Scientist: The target is the retrovirus-related Pol polyprotein from transposon TNT 1-94 of Mesangiospermae, possibly a single domain of it.

Target sequence: MTTKFEIQKFDRTNSFTLWQVKMRAVLTQQGLQKALLGKEKMPDSLTAEQKEEIDDKALTAIQLCLSDEVLREVLDEKTAAGLWLKLESLYMTKSLTNKLYLKQGLFILRMAEGTSM

Starting nanobody, numbered sequentially along the chain: DVQLVESGGGLVQAGGSLRVSCAASGRLDWKWTMGWFRQAPGKEREFVAAILWFLDYAYYADSVKGRFTISRDSAKNTVYLQMNSLKPEDTAVYYCAAARRILYDGSPDEDEYDYWGQGTQVTVSS

Computed backbone of the complex, before any changes:
Amino acid sequence: MTTKFEIQKFDRTNSFTLWQVKMRAVLTQQGLQKALLGKEKMPDSLTAEQKEEIDDKALTAIQLCLSDEVLREVLDEKTAAGLWLKLESLYMTKSLTNKLYLKQGLFILRMAEGTSM
Amino acid sequence: DVQLVESGGGLVQAGGSLRVSCAASGRLDWKWTMGWFRQAPGKEREFVAAILWFLDYAYYADSVKGRFTISRDSAKNTVYLQMNSLKPEDTAVYYCAAARRILYDGSPDEDEYDYWGQGTQVTVSS
Repeated sequence: MTTKFEIQKFDRTNSFTLWQVKMRAVLTQQGLQKALLGKEKMPDSLTAEQKEEIDDKALTAIQLCLSDEVLREVLDEKTAAGLWLKLESLYMTKSLTNKLYLKQGLFILRMAEGTSM
Repeated sequence: DVQLVESGGGLVQAGGSLRVSCAASGRLDWKWTMGWFRQAPGKEREFVAAILWFLDYAYYADSVKGRFTISRDSAKNTVYLQMNSLKPEDTAVYYCAAARRILYDGSPDEDEYDYWGQGTQVTVSS
């Protein structure tokens, strides 16, 4: 049995949503999950240096769990929160966006029916 | 800045197990990569295993996968190599190595490691 974490790198062929869940679990196990919300949302009891270290560790851990191909697309992100949001923008499924759009469209149709008729 | 001291080598029968240790004297930052290399007589030094200090993320040479386990103990500032199912071909001097950076390779070149121990002899008898 190896001692390393058993998380498959995200390589576009596996589920981003499932990878995200596992990646968040790894970060939480290491006490790094707060970095995903940004340094400004970390507790005020942490010094600026501690916040930087937590962010750097989280950024590095996420990068290690990406294939080289995916990593190259997001290499310019300098914070864990920035990287996390960029990955979501690139790989979050359109079905979630479509569900939100359909709800908005249904609401608009209700408003139009009420006014036109 | 860091001195590495290996221990735990010795003579063991084929099929047996042995654990070697590497104690680091000095401060290990979270970005450190710790590794094991080995050198058999008349051969070049070869990669065995590496582990990231801050994250339990390990790499192994194909020749040792499933038999060897690298681990670390941050409280003792120590890296271990548990060697199971030993073969005579595993006979070598085992060297601990360290780099003050994250090494992403599955089989890192020894040129990427800046600090080295003096080695510990492991002999596997048939």

Colleague: Every structure and effect on binding here is a computed estimate, not a measurement.

Scientist: The first mutant has proline in place of Leu52 and tyrosine in place of Phe54, in the binder's CDR2 loop. Leu52 rests against target Leu64, and Phe54 against target Lys57 and Thr60. Is this likely to harm binding?

Colleague: Yes, likely very harmful. No reliable pose emerges. Proline may distort the loop, or the added hydroxyl may fit poorly.

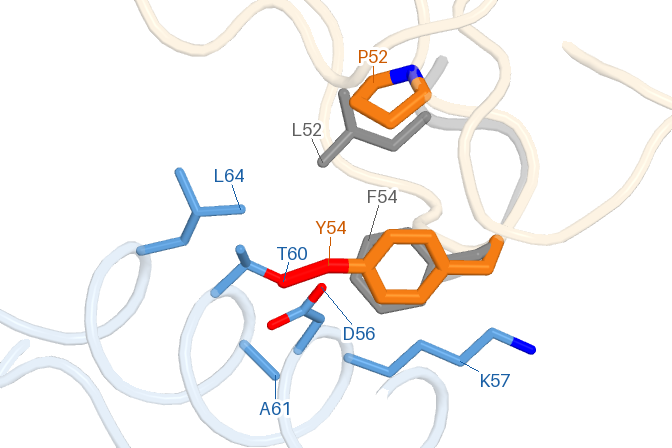
Proline at 52 and tyrosine at 54 near target Lys57, Thr60 and Leu64, with old side chains gray, new ones orange and target residues blue. Dashes in these pictures mark polar contacts in a single prediction; only those that persist from model to model count as bonds in the text.

Scientist: Take glycine in place of binder Asp56 and aspartate in place of Ala58. Asp56 touches target Thr3 and forms a backbone hydrogen bond with target Phe5, while Ala58 has no stable contact. Is binding preserved?

Colleague: No, it's predicted to fall sharply, with no dependable docking. Glycine can still make backbone bonds, but its flexibility may loosen that pairing.

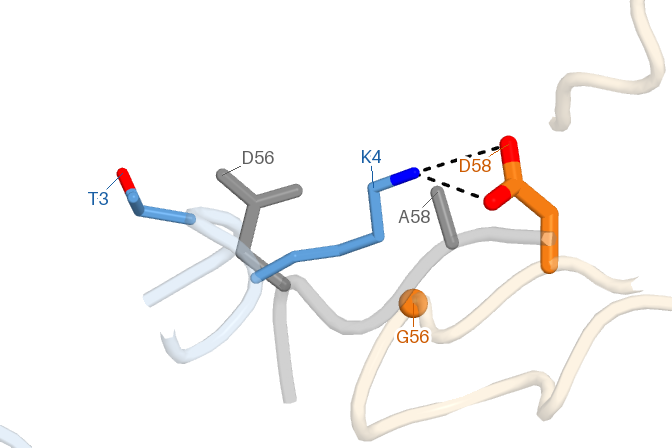
Glycine at 56 and aspartate at 58 beside target Thr3 and Lys4.

Scientist: Now the binder gets proline in place of Leu52, asparagine in place of Asp56 and asparagine in place of Tyr57, which only grazes target Lys9 and Leu64. Stronger or weaker?

Colleague: Much weaker, by prediction, and the binder's placement is uncertain. Proline at 52 recurs, so it is a suspect, though it never appears alone.

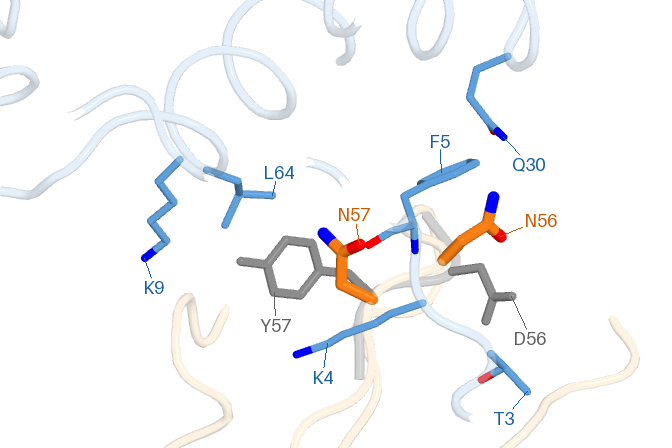
Asparagines at 56 and 57, overlaid on the earlier pose, near target Thr3, Phe5, Lys9 and Leu64.

Scientist: How does glycine in place of Leu52, with methionine in place of Ala58, compare with the incumbent, still our starting design?

Colleague: It probably underperforms badly, as no convincing complex forms. Glycine removes the side chain that meets target Leu64, which could cost both packing and loop support.

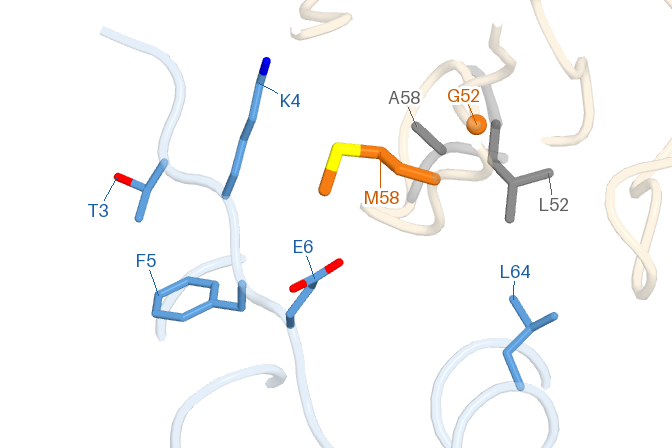
Glycine at 52 and methionine at 58 with target Thr3, Lys4, Phe5 and Leu64.

Scientist: Consider asparagine in place of Leu52 and lysine in place of Leu55. The binder's Leu55 nestles against target Phe5, Gln30 and Ala61. Which way does affinity shift?

Colleague: Downward, and likely a long way. The pose is unresolved, but putting polar and charged groups onto a largely nonpolar patch is plausibly costly.

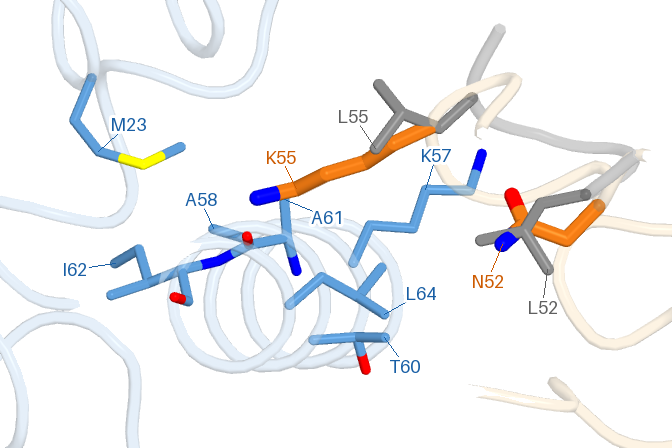
Asparagine at 52 and lysine at 55, overlaid on the earlier pose, near target Thr60, Ala61 and Leu64.

Scientist: In CDR3, the binder's Ile102 touches target Thr60, and its Tyr104 covers target Leu64. Are leucine in place of Ile102 and glutamine in place of Tyr104 likely to be harmful?

Colleague: Yes, likely severely so, and no trustworthy pose remains. Leucine branches differently from isoleucine, and glutamine offers less nonpolar surface than tyrosine. Either could matter.

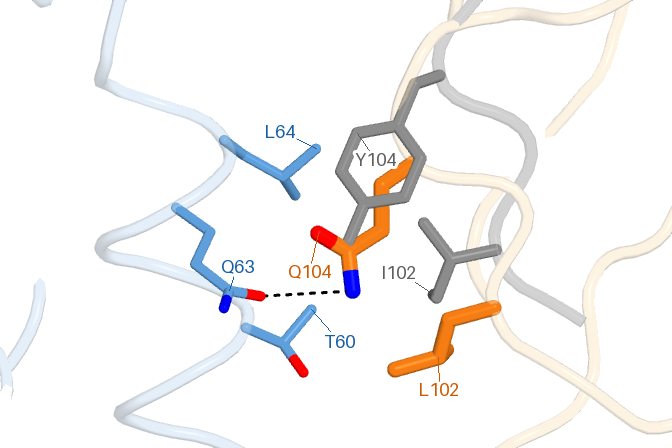
Leucine at 102 and glutamine at 104 beside target Thr60, Gln63 and Leu64.

Scientist: What about leucine in place of Ala58, which lacks a regular partner, and arginine in place of Tyr104, over target Leu64? Is binding preserved?

Colleague: Preserved and improved, the predictions say, so this becomes the incumbent. Leu58 leans on target Lys4. Arg104 lies against target Leu64 and Leu71, hydrogen-bonds to the backbone of Gln63 and Leu66, and forms a salt bridge with Asp68. It also comes near the like-charged target Lys9, but the binder's Asp105 now pairs with that lysine. Arginine seems well suited, with a stalk for packing and a charged tip for polar partners, though Leu58 may share the credit.

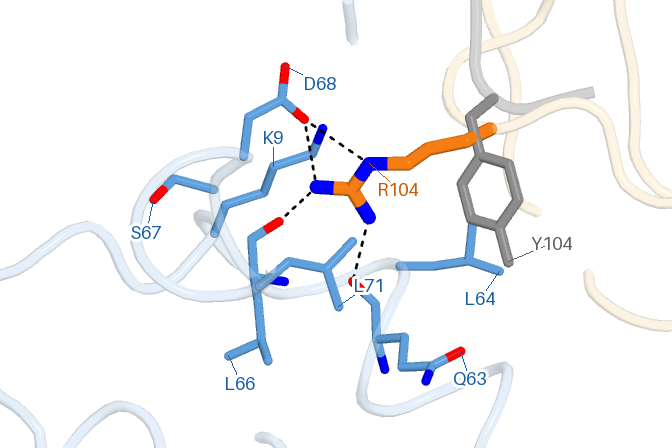
Arginine at 104 among target Lys9, Gln63, Leu64, Leu66, Asp68 and Leu71.

Scientist: Building on that, take isoleucine in place of Leu55, by target Phe5, Gln30 and Ala61, and valine in place of Ile102, now touching target Thr60 and Leu64. Stronger or weaker?

Colleague: Predicted to be far weaker, without a settled pose. Both mutations are chemically mild, and the contacts don't explain so large a drop.

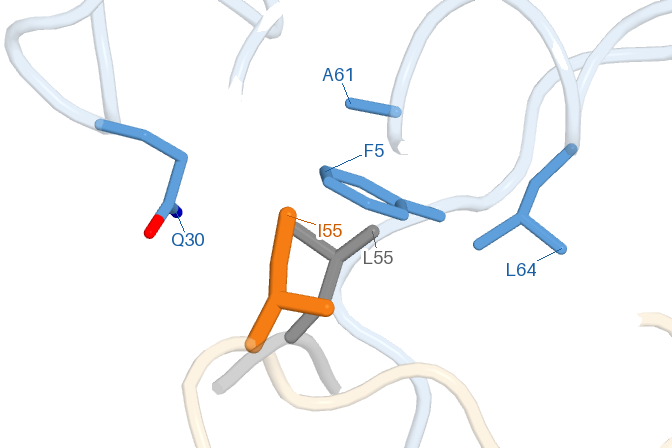
Isoleucine at 55 near target Phe5, Gln30, Ala61 and Leu64.

Scientist: Evaluate isoleucine in place of Leu55, threonine in place of Leu58 and leucine in place of Glu112. Leu58 touches target Lys4, while Glu112, in CDR3, has no lasting contact.

Colleague: It probably falls far short of the incumbent. The binder shifts, Ile55 keeps only target Phe5, and neither Thr58 nor Leu112 engages. Arg104 trades its backbone bond to target Gln63 for other bonds to Gln63 and Thr60, and binder Tyr57 loses a hydrogen bond to the backbone of target Leu64. A looser CDR2 grip may be responsible.

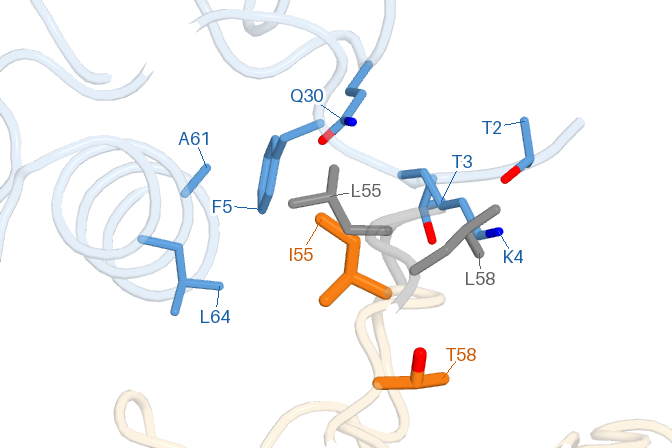
Isoleucine at 55 and threonine at 58 with target Lys4, Phe5, Gln30 and Ala61.

Scientist: The binder's Trp30, in CDR1, lies across target Glu53, Asp56 and Lys57. Where does affinity go with tyrosine in place of Trp30 and tyrosine in place of Leu58?

Colleague: It likely drops steeply. Tyr30 keeps those neighbours and adds a hydrogen bond to target Asp56, while Tyr58 touches target Thr3 and Lys4. Yet the pose moves, breaking the binder's links from Tyr57 to target Leu64 and from Asp105 to target Lys9. The local gains apparently don't repay those losses.

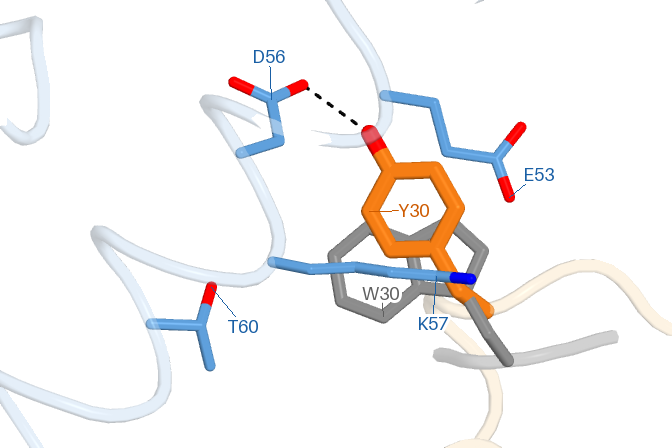
Tyrosine at 30 against target Glu53, Asp56, Lys57 and Thr60.

Scientist: Take isoleucine in place of Leu55, phenylalanine in place of Tyr57 and leucine in place of Glu112. In the incumbent, Tyr57 touches target Leu64 and hydrogen-bonds to its backbone. Is this likely to be harmful?

Colleague: No, likely beneficial, and all three carry forward. Phe57 settles among target Val26, Ala61, Leu64 and Cys65. Ile55 touches only target Gln30, Leu112 makes no consistent contact, and Arg104 leaves target Leu71. Without its hydroxyl, the ring can presumably bury itself in that nonpolar patch. The other two mutations fared badly alongside Thr58, which points toward Phe57, but that mutant also lacked Leu58.

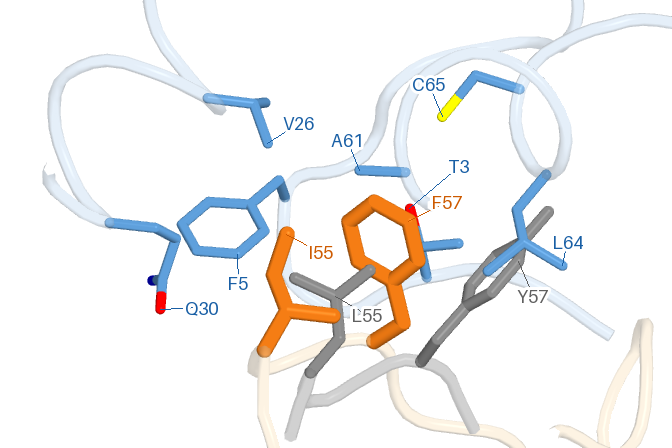
Phenylalanine at 57 and isoleucine at 55 among target Val26, Gln30, Ala61, Leu64 and Cys65.

Scientist: On this new incumbent, is binding preserved with threonine in place of Leu58, by target Lys4, and valine in place of Ile102, by target Thr60 and Leu64?

Colleague: Yes, it's predicted to be essentially preserved, and the incumbent stays. Thr58 loses the lysine contact, while Val102 keeps both partners. Each mutation appeared earlier in a much poorer mutant, so their effects seem to depend on the surrounding sequence.

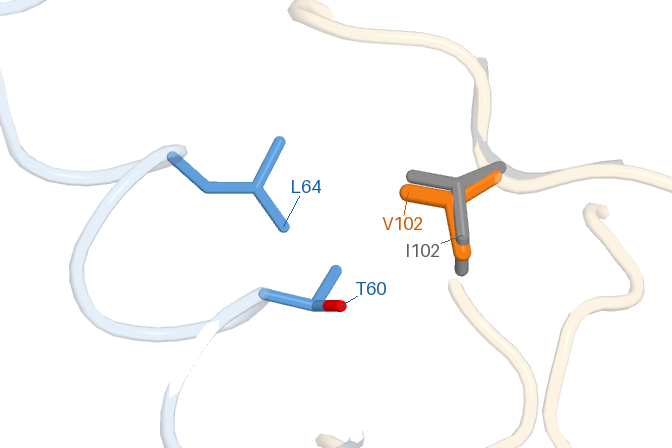
Valine at 102 beside target Thr60 and Leu64.

Scientist: Next come lysine in place of binder Phe54 and tryptophan in place of binder Asp56. Phe54 covers target Lys57, Thr60 and Ala61, and Asp56 now forms a salt bridge with target Lys4. Stronger or weaker?

Colleague: Far weaker, as modelled. Lys54 finds no partner, and Trp56 lodges against target Phe5, Val26, Gln30, Leu32 and Ala61. The pose shifts: binder Lys31 pairs with target Asp56, but Ile55 loses target Gln30 and Phe57 loses target Val26. The tryptophan may compete for surface its neighbours were using, while the old ring contact and salt bridge are gone.

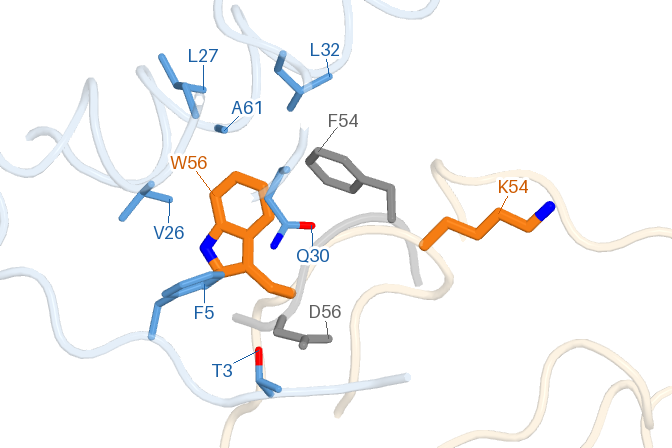
Tryptophan at 56 and lysine at 54 with target Phe5, Val26, Gln30, Leu32 and Ala61.

Scientist: How do arginine in place of Leu52, which now just brushes target Leu64, and arginine in place of Leu58, next to target Lys4, compare with the incumbent?

Colleague: They probably do much worse, giving no credible pose. Arg58 might repel the lysine. Leu52 may also support the loop despite its slight contact, since every mutant replacing it fares poorly, though always with other mutations.

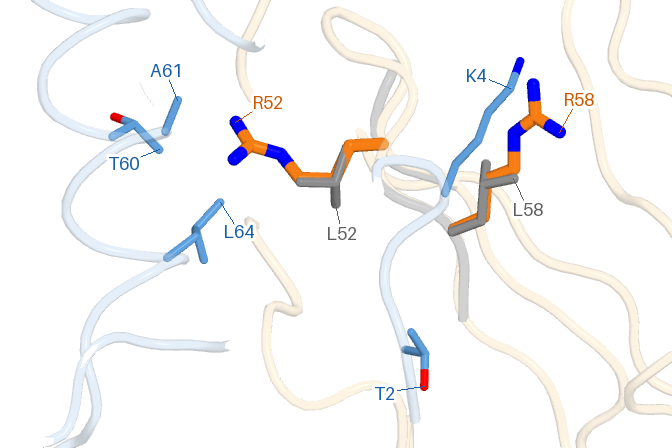
Arginines at 52 and 58, overlaid on the earlier pose, near target Lys4 and Leu64.

Scientist: Predict the shift for valine in place of Phe57, histidine in place of Leu58 and phenylalanine in place of Arg104. The old residues meet the target's Val26 patch, Lys4 and the stretch from Gln63 to Asp68, respectively.

Colleague: Affinity likely plunges, and the docking is unclear. Valine has less reach than the ring, and phenylalanine can't supply arginine's hydrogen bonds or salt bridge, so two anchors may be weakened at once.

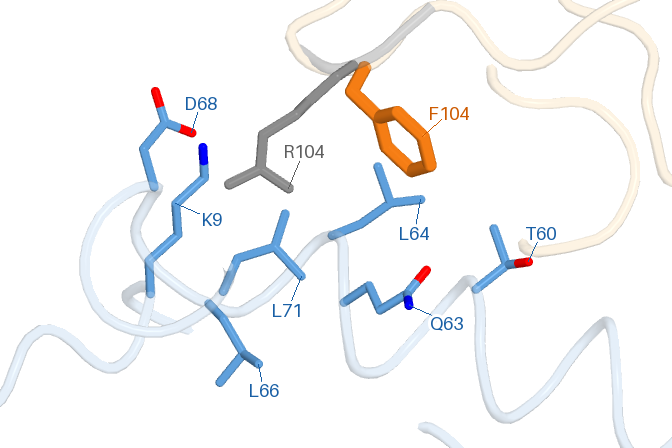
Phenylalanine at 104, overlaid on the earlier pose, near target Gln63, Leu64, Leu66 and Asp68.

Scientist: The binder's Asp105 pairs with target Lys9, and Gly106 has no firm contact. Are valine in place of Asp105 and phenylalanine in place of Gly106 likely to hurt?

Colleague: Yes, likely a great deal, with no well-defined complex. Valine can't offset the charge of target Lys9 beside binder Arg104, and losing glycine may strain the loop.

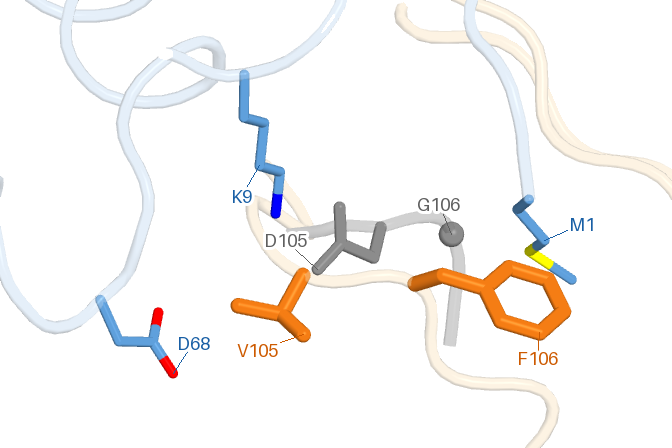
Valine at 105 and phenylalanine at 106, overlaid on the earlier pose, near target Met1, Lys9 and Asp68.

Scientist: Does binding survive alanine in place of binder Asp56 and alanine in place of Leu58? Both old residues contact target Lys4.

Colleague: No, it's expected to be greatly reduced, and no pose is convincing. Since Thr58 was tolerated without touching that lysine, the lost salt bridge is the likelier cause, though it isn't isolated.

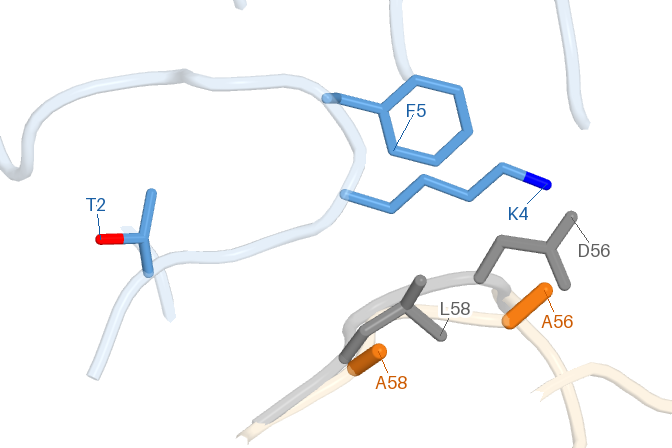
Alanines at 56 and 58, overlaid on the earlier pose, near target Thr2, Lys4 and Phe5.

Scientist: In CDR3, take proline in place of Arg100, which has no persistent target contact, and valine in place of Ile102, against target Thr60 and Leu64. Stronger or weaker?

Colleague: Stronger, by prediction, and it replaces the incumbent. Val102 keeps the same partners and Pro100 gains none, so their contacts don't explain it. Valine brought no gain when paired with Thr58, which hints that proline helps, perhaps by stiffening the loop.

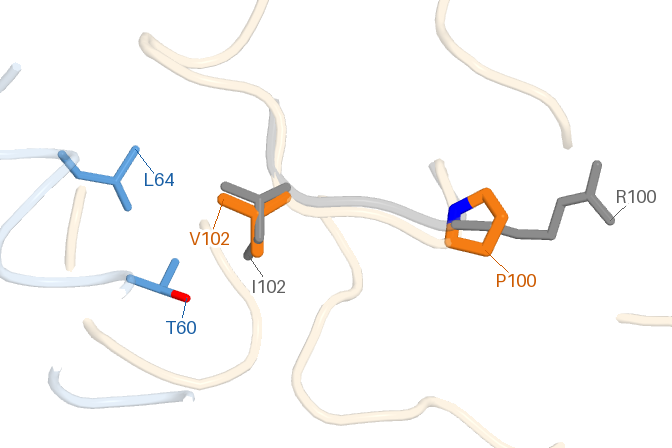
Valine at 102 and proline at 100 with target Thr60 and Leu64.

Scientist: Which design comes out best overall?

Colleague: That one, with a confidently modelled interface and predicted binding far better than the start. It carries the mutations to Ile55, Phe57, Leu58, Pro100, Val102, Arg104 and Leu112.

Final sequence: DVQLVESGGGLVQAGGSLRVSCAASGRLDWKWTMGWFRQAPGKEREFVAAILWFIDFLYYADSVKGRFTISRDSAKNTVYLQMNSLKPEDTAVYYCAAAPRVLRDGSPDEDLYDYWGQGTQVTVSS

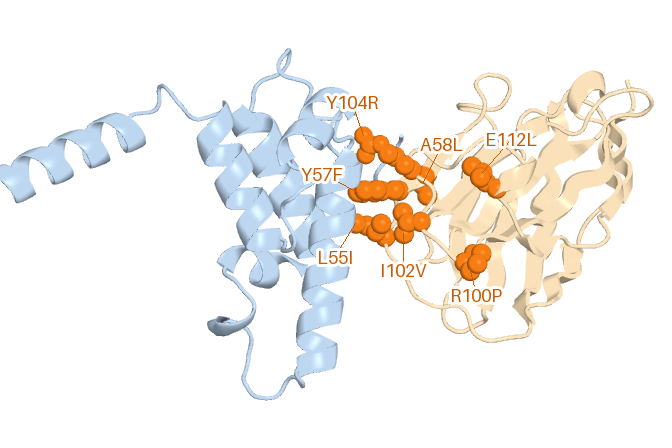
The final complex, with the target pale blue, the binder pale orange and the side chains that differ from the start as orange spheres.

Scientist: So what does this target want from a binder?

Colleague: The predictions favor nonpolar packing around target Leu64. That means phenylalanine at binder position 57, reaching target Val26, Leu64 and Cys65 as well as Met1 and Thr3, with a branched nonpolar residue at 102. Trp30 and Phe54 lay their rings along the target helix from Glu53 to Ala61, and Ile55 meets target Gln30. At the target's N-terminus, binder Leu58 makes a backbone hydrogen bond with Thr2, and binder Tyr59 touches Met1.

Around that packing, they favor matched charges: binder Asp56 for target Lys4, Asp105 for target Lys9, and Arg104 for target Asp68 and the nearby backbone. Proline at 100 may help indirectly.

They disfavor replacing Leu52, putting lysine at 54 or 55, shrinking the ring at 57 and removing those charge pairs, as well as extra contacts that pull the binder out of position. Because these mutations came in groups, each single-position preference remains an inference.